# Designing an antibody Fv against an SCP2 domain-containing protein

The target is an SCP2 domain-containing protein from Onchocercidae: MMQSGLFRFVLIGPDNVVKKWIVDFKVTPPVIAETGEGNVDVEMTMKDSDFMKIFTGKLQPDQVNMLI

The starting Fv, with heavy (HC) and light (LC) chains each numbered sequentially: VH: QVQLVQSGAEVKKPGSSVKVSCKASGGSDIEYAISWVRQAPGQGLEYLGEVFPEFGLPNYNKKFKGRVTITADKSTSTAYMELSSLRSEDTAVYYCARIDATYDPNKPALTYWGQGTMVTVSS VL: DVVMTQSPLSLPVTLGQPASISCRSSQSLLYDDSYSLLNWFQQRPGQSPRRLIYKASNLDSGVPDRFSGSGSGTDFTLKISRVEAEDVGVYYCMQELDDDPTFGQGTKLEIK

Computed backbone of the complex, before any changes:
Amino acid sequence: MMQSGLFRFVLIGPDNVVKKWIVDFKVTPPVIAETGEGNVDVEMTMKDSDFMKIFTGKLQPDQVNMLI
Amino acid sequence: QVQLVQSGAEVKKPGSSVKVSCKASGGSDIEYAISWVRQAPGQGLEYLGEVFPEFGLPNYNKKFKGRVTITADKSTSTAYMELSSLRSEDTAVYYCARIDATYDPNKPALTYWGQGTMVTVSS
Amino acid sequence: DVVMTQSPLSLPVTLGQPASISCRSSQSLLYDDSYSLLNWFQQRPGQSPRRLIYKASNLDSGVPDRFSGSGSGTDFTLKISRVEAEDVGVYYCMQELDDDPTFGQGTKLEIK
Repeated sequence: MMQSGLFRFVLIGPDNVVKKWIVDFKVTPPVIAETGEGNVDVEMTMKDSDFMKIFTGKLQPDQVNMLI
Repeated sequence: QVQLVQSGAEVKKPGSSVKVSCKASGGSDIEYAISWVRQAPGQGLEYLGEVFPEFGLPNYNKKFKGRVTITADKSTSTAYMELSSLRSEDTAVYYCARIDATYDPNKPALTYWGQGTMVTVSS
Repeated sequence: DVVMTQSPLSLPVTLGQPASISCRSSQSLLYDDSYSLLNWFQQRPGQSPRRLIYKASNLDSGVPDRFSGSGSGTDFTLKISRVEAEDVGVYYCMQELDDDPTFGQGTKLEIK
């Protein structure tokens, strides 16, 4: 389960294209920031396809292989 | 309470394109994915692709890569699937599905389906 | 491509009796050696598909508990403990381990 906090997701897509998103889990429902830059509490790196699996409930966040 | 309404049936010639819309009503302010599948007459299901509009994350079935484009217009709550270079074997019912994000690890994501759109490709 | 093979393709069942549908994948569906990313869908006549089961054995929201899924890796089973008239339709397994999800051919369940 994700903890409360400000998270950056660093998503690695096909051809190694990188996208960054900040999601504020301190509110319900979580809020996606307008930028992926700035100070955060936690940074996670993963394949974008694995993020899609989390988002749609196919995997829980603790079930996903993180990339370093 | 989300309801998905797809655009009407289409008859197309080979080599043309089709764009099917999928409009959500009964609003939700939660993030969601839109997936598209199709079903040829008397056949099984086939995945086309999906997109997470809020995150800009498309995934296309490599079988259709280059012919399928999935987009969303948040201002109208409408998703689109465009299939180009149509062939007779693309004749099918096209379904959209919306999958609302879940942030509760004890609950599956809620899923909603459109009614289907028949696309007929014939000369 | 991961090939999904279902059996039987046609399944006539007497009301109130159990039904069992098999699905086999050409490759292991285990994510990180732990979770089988295998779904089951139901499509009633004239209707859109509906997900019944995700991750091989988890019931989706609103699905009756007479449905159950089992199996891991490459061999999976969908069971209906007591078939009801509303269960008529075609059942599909679907893998989504990789970025090119694939469906089985479908199993048509009919009341005999």

All structures and binding effects described here are computed, not measured.

## Round 1

What happens when the starting design, the first reference, receives HC F55W, G56Y and P105T with LC E96W?

The variant is predicted to bind worse and is dropped. In the reference, HC F55 nestles among target W21, I32, F51 and F55, and LC E96 forms a salt bridge with target K58. Larger rings may crowd the site, and tryptophan cannot keep that bridge, but the variant has no reliable pose to confirm either idea.

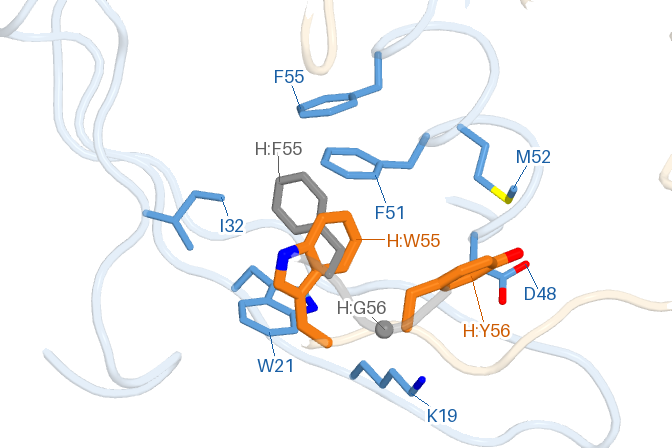
HC F55W and G56Y overlaid on the earlier pose near target K19, W21 and I32, with old side chains gray, new ones orange and target residues blue. Only one of the repeated predictions is pictured each time, with dashes for its possible hydrogen bonds; only those that persist from model to model count as bonds in the text.

## Round 2

How does HC P105E, in CDR-H3, fare?

It is predicted to be neutral, so the reference stays. Proline touches target M1 and Q60, whereas glutamate keeps only Q60. A salt bridge appears between HC E50 and target K58 without a net benefit.

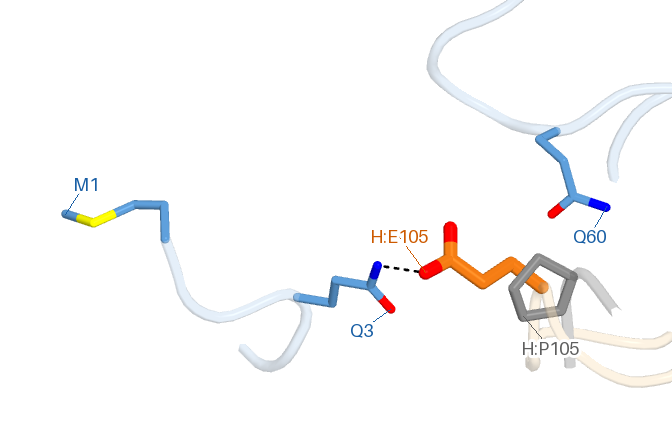
HC P105E beside target M1, Q3 and Q60.

## Round 3

What does HC F55G do in CDR-H2?

The predicted effect is strongly negative, and the change is discarded. Glycine removes the ring that lies against target W21, I32, F51 and F55. The variant cannot be placed with confidence, but this single change suggests that covering that hydrophobic patch matters greatly.

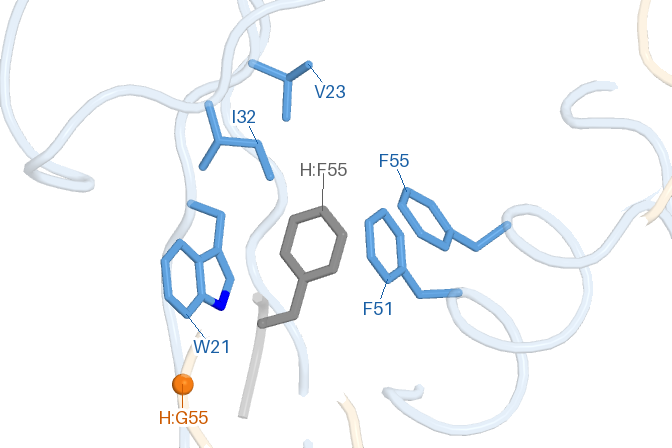
HC F55G overlaid on the earlier pose among target W21, I32, F51 and F55.

## Round 4

What comes of pairing HC P105S with LC S34T?

The modelled interface is about as good as before, and neither change is kept. Serine trades proline's packing against target M1 and Q60 for a backbone hydrogen bond to Q60. LC position 34 makes no lasting contact with either side chain.

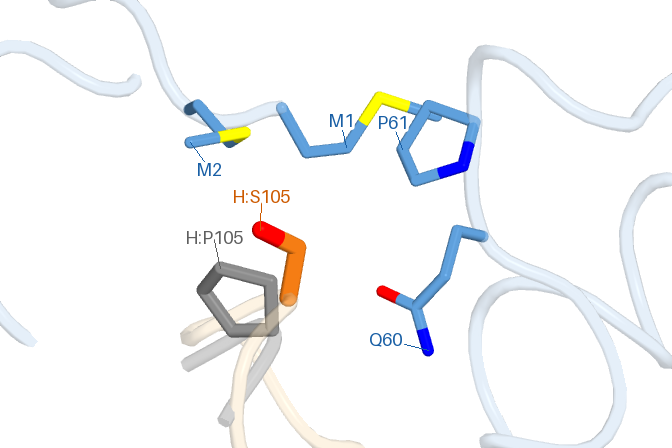
HC P105S near target M1, Q60 and P61.

## Round 5

How do HC F55L and T102W work with LC L37Y and L97V?

The set is predicted to be deleterious and is rejected. It alters HC F55 at the hydrophobic patch and LC L37 against target K53 and L59, plus two residues that only graze the target. With the new pose uncertain, no single change can be blamed.

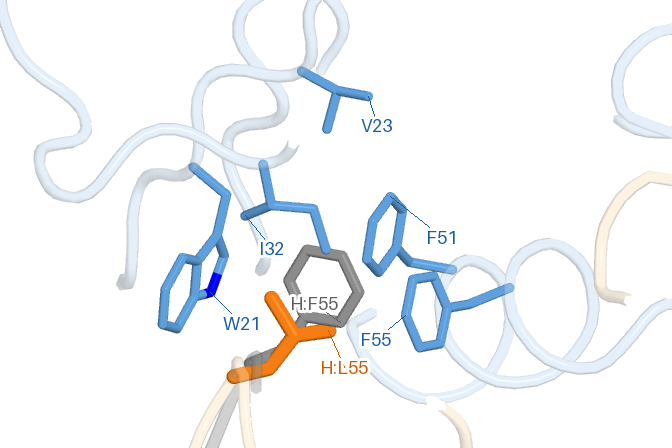
HC F55L with target W21, V23, I32, F51 and F55.

## Round 6

What follows from HC A101V and P105L, both in CDR-H3?

Predicted binding is about the same, leaving the reference in place. Valine rests on target F55 as alanine does. Leucine packs against target P61 instead of M1 and makes a backbone hydrogen bond to Q60. Extra hydrophobic bulk here seems to add little.

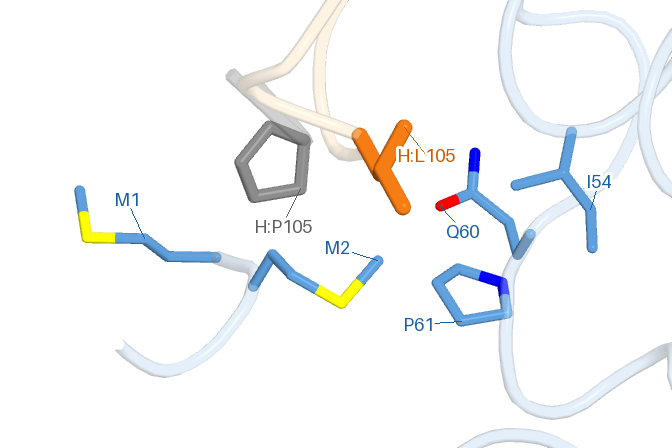
HC P105L near target M1, Q60 and P61.

## Round 7

What is the effect of HC F55L and A109I with LC Y35M and K55Q?

Together they are predicted to be neutral and are not adopted. HC L55 still covers target W21, I32 and F51, suggesting that leucine can stand in for the ring in this setting. HC position 109 shifts from target T56 to G57, LC M35 keeps target Q63 but loses L59, and LC Q55 retains the hydrogen bond to target Q63 while adding one to the K58 backbone.

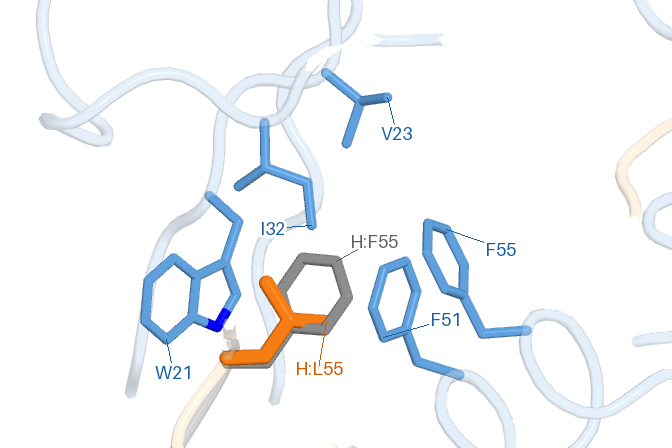
HC F55L among target W21, I32, F51 and F55.

## Round 8

How does the design respond to HC E54D, P58I, T102V and P105E?

It is predicted to bind better and becomes the reference. Where threonine only skims the target, HC V102 forms a backbone-to-backbone hydrogen bond with target F55. HC E105 bonds to the target M1 backbone and touches P61 in place of Q60. HC D54 loosens its contact with target I32, and HC position 58 stays out of contact.

A better-seated CDR-H3 is a plausible cause, but no change can take sole credit, and HC P105E alone is neutral in round 2.

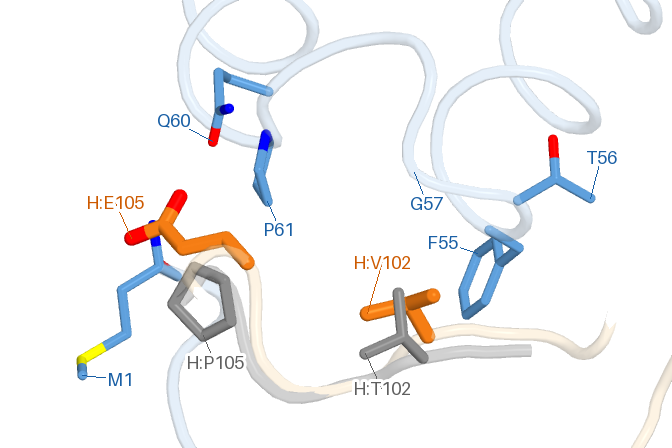
HC P105E and T102V with target M1, F55, T56 and P61.

## Round 9

What does HC I99N do in CDR-H3?

The predicted effect is neutral, and isoleucine stays. Asparagine lies against target T56 just as isoleucine does. Threonine has both a methyl and a hydroxyl, which may let it accept either neighbour.

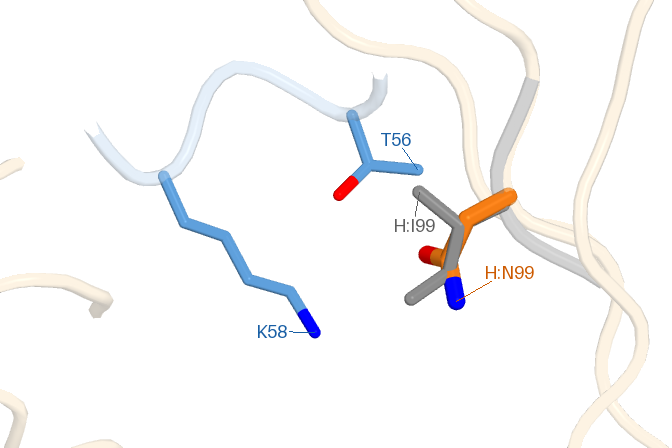
HC I99N beside target T56 and K58.

## Round 10

How does HC E31L, in CDR-H1, turn out?

The modelled interface improves, and the change joins the reference. Glutamate lies against target I32, while leucine settles on target P30 and F55, and HC I30 and D54 take up the contact with I32. This nonpolar surface probably suits leucine better than a charged group that is costly to strip of water. The gain comes despite lost backbone hydrogen bonds from CDR-H2 to target K19 and W21.

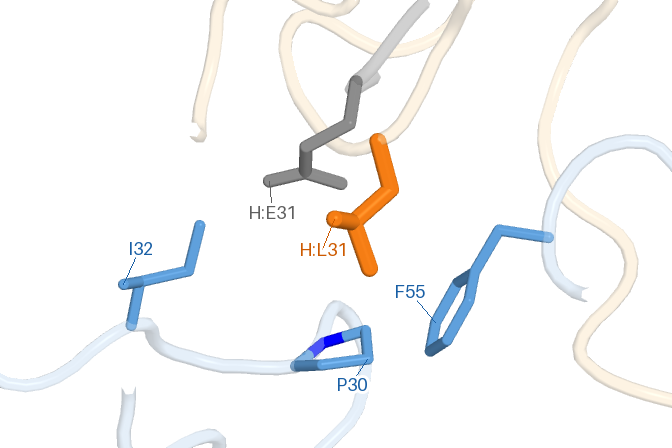
HC E31L with target P30, I32 and F55.

## Round 11

What about HC A33L, in the same loop?

It is predicted to be neutral and is not carried forward. Alanine only brushes target T56, whereas leucine reaches both M52 and T56. The contacts do not explain why the added packing brings no gain.

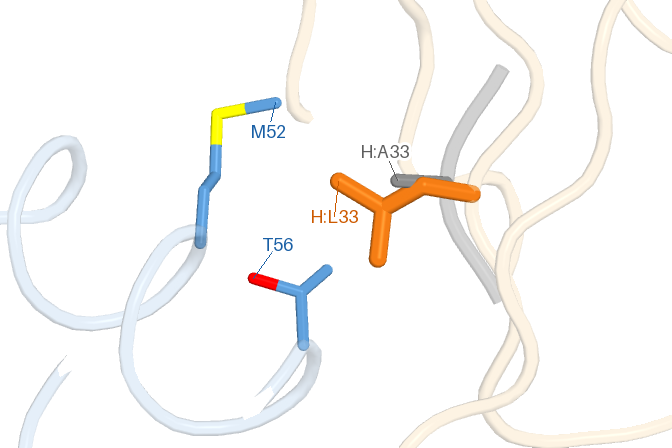
HC A33L beside target M52 and T56.

## Round 12

What is the outcome of HC I99G?

This variant is predicted to bind worse, so the reference stands. The contact with target T56 disappears, and target F55 loses both its packing with HC A101 and its backbone bond with HC V102. Since asparagine is tolerated, the position seems to need a side chain that supports the loop, though not necessarily a hydrophobic one.

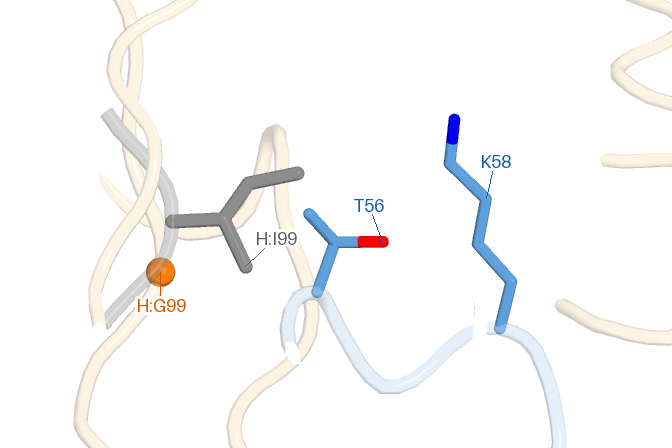
HC I99G near target T56 and K58.

## Round 13

What results from HC D54N with LC K55Y, L97W and D99S?

The modelled interface deteriorates sharply, and all four are discarded. In the reference, HC D54 touches target I32, while the LC residues lie at the fringe: K55 near target K58 and Q60, and L97 and D99 near target K53. These light contacts do not explain so large a loss, and the variant yields no dependable pose.

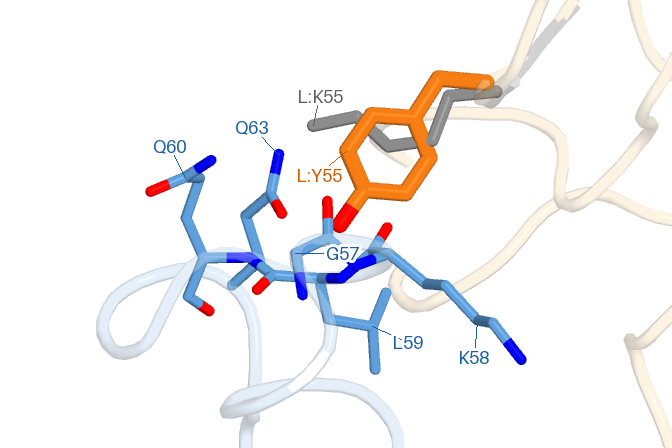
LC K55Y overlaid on the earlier pose near target G57, K58, Q60 and Q63.

## Round 14

How do HC I30W and LC L97E fare together?

Their predicted effect is negative, and neither is kept. HC position 30 moves from target P29 and I32 to P30 and F55, while HC L31 gives up target P30 for I32. LC E97 loses leucine's faint contact with target K53 and forms no salt bridge. Tryptophan may displace its neighbour, but the two changes are not tested separately.

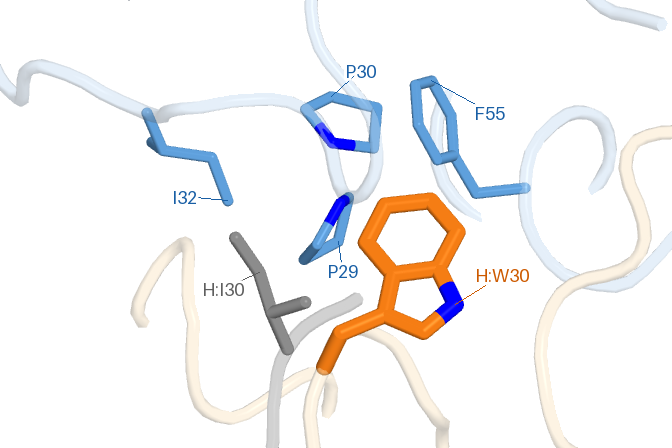
HC I30W with target P29, P30, I32 and F55.

## Round 15

What happens with HC L31Y and E105S plus LC Y35W and E96D?

The combination is predicted to be deleterious and is set aside. HC Y31 replaces leucine's packing against target P30 and F55 with a contact to I32 and hydrogen bonds to the P30 and I32 backbones. HC S105 stays marginal, LC W35 gains target Q63, and LC D96 keeps the bridge to target K58. HC I30 and D54 both lose target I32, which may outweigh the new bonds.

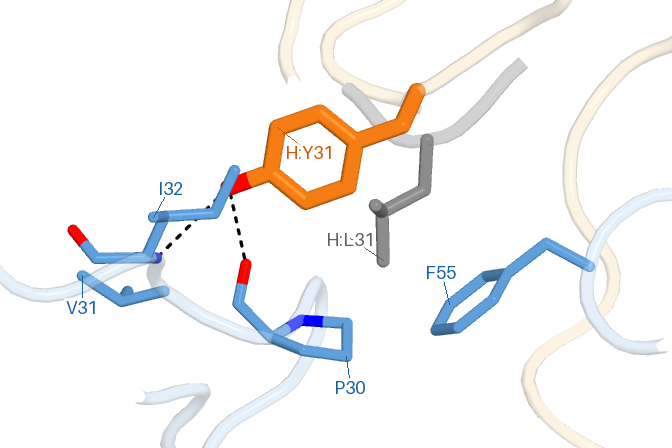
HC L31Y near target P30, V31, I32 and F55.

## Round 16

And if HC L31Y comes with HC V102Y, HC D104M and LC L97W?

The design is predicted to bind worse, and the reference holds. HC Y31 keeps leucine's partners and bonds to the target P30 backbone, while HC Y102 preserves the backbone bond to target F55. HC M104 loses target M1, and LC W97 makes no stable contact. HC Y31 again takes target I32 from HC I30 and D54, a possible cost that no variant isolates.

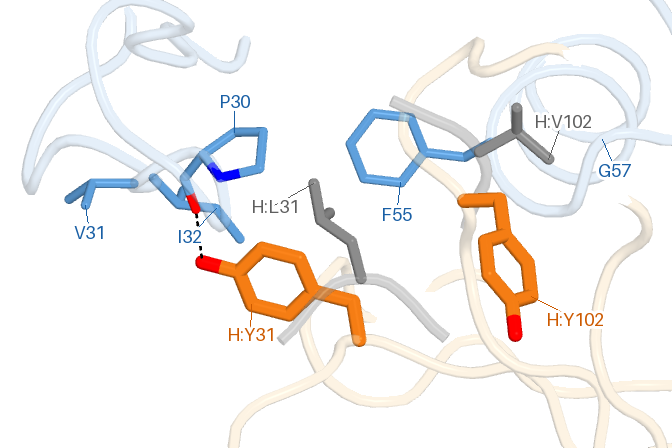
HC L31Y and V102Y with target P30, I32, F55 and G57.

## Round 17

What do HC A33L and LC Y31R do as a pair?

They are predicted to be beneficial, and both enter the reference. HC L33 again reaches target M52 and T56. In CDR-L1, arginine keeps tyrosine's contact with target L59, adds Q63 and hydrogen-bonds to the K58 backbone. Elsewhere, HC L31 loses its packing against target P30 and F55.

Because HC A33L alone is neutral, the gain points to arginine, by itself or together with the leucine. Its long, hydrogen-donating side chain probably suits an exposed backbone carbonyl.

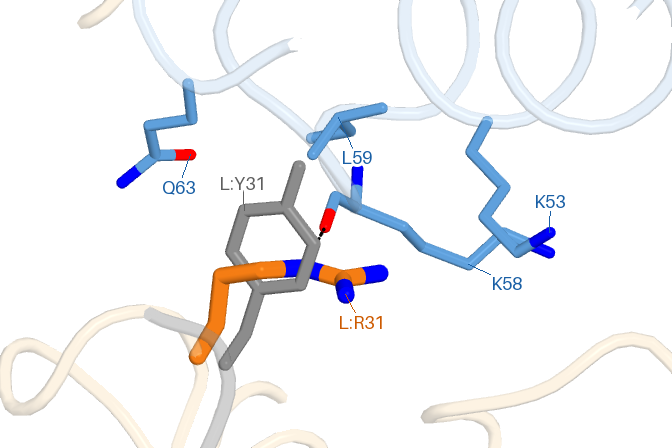
LC Y31R near target K58, L59 and Q63, with the old binder overlaid on the new pose.

## Round 18

What is the result of HC V102T and E105S with LC R31Y and L97Y?

The modelled interface deteriorates, so the reference is retained. LC Y31 still touches target L59 and Q63, but bonds to the backbone of Q63 instead of K58. HC T102 keeps valine's contacts, HC S105 loosens from target M1, and LC position 97 still only grazes target K53. The result fits a preference for arginine, although the other changes may contribute.

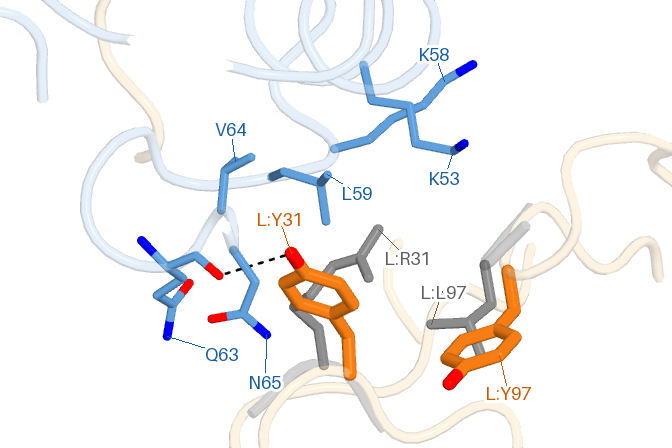
LC R31Y and L97Y with target K53, K58, L59 and Q63.

## The final design and what the target wants

The best design comes from round 17 and is predicted to bind far better than the start, with moderate confidence in its modelled interface. It carries HC E31L, A33L, E54D, P58I, T102V and P105E, and LC Y31R.

Its sequence: VH: QVQLVQSGAEVKKPGSSVKVSCKASGGSDILYLISWVRQAPGQGLEYLGEVFPDFGLINYNKKFKGRVTITADKSTSTAYMELSSLRSEDTAVYYCARIDAVYDENKPALTYWGQGTMVTVSS VL: DVVMTQSPLSLPVTLGQPASISCRSSQSLLRDDSYSLLNWFQQRPGQSPRRLIYKASNLDSGVPDRFSGSGSGTDFTLKISRVEAEDVGVYYCMQELDDDPTFGQGTKLEIK

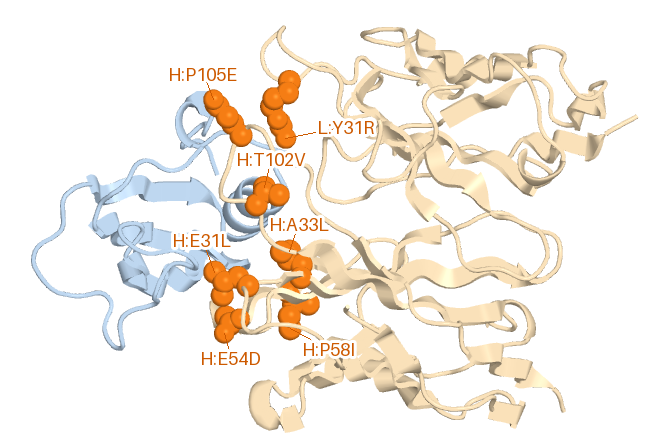
The final complex, with the target pale blue, the binder pale orange and side chains that differ from the start as orange spheres.

The predictions favor a hydrophobic core in which HC F52, F55 and L57 cover the target surface around W21, I32, F51, M52 and F55. Beside it, CDR-H3 supplies a side chain at HC 99 against target T56, either isoleucine or asparagine, and a backbone bond from HC 102 to target F55, which several side chains allow. Leucine is favored over glutamate at HC 31, although its direct contacts do not persist in the final model.

On the more polar side, the predictions favor arginine at LC 31, alongside HC L33, reaching the target K58 backbone. The final model also pairs acidic LC E96 and D99 with target K58 and K53, though neither is tested alone. HC 105 appears to tolerate varied side chains.

The clearest thing to avoid is glycine at HC 55 or 99. New tryptophans and tyrosines also call for caution: every variant that introduces one is predicted to bind worse, though always with other changes present.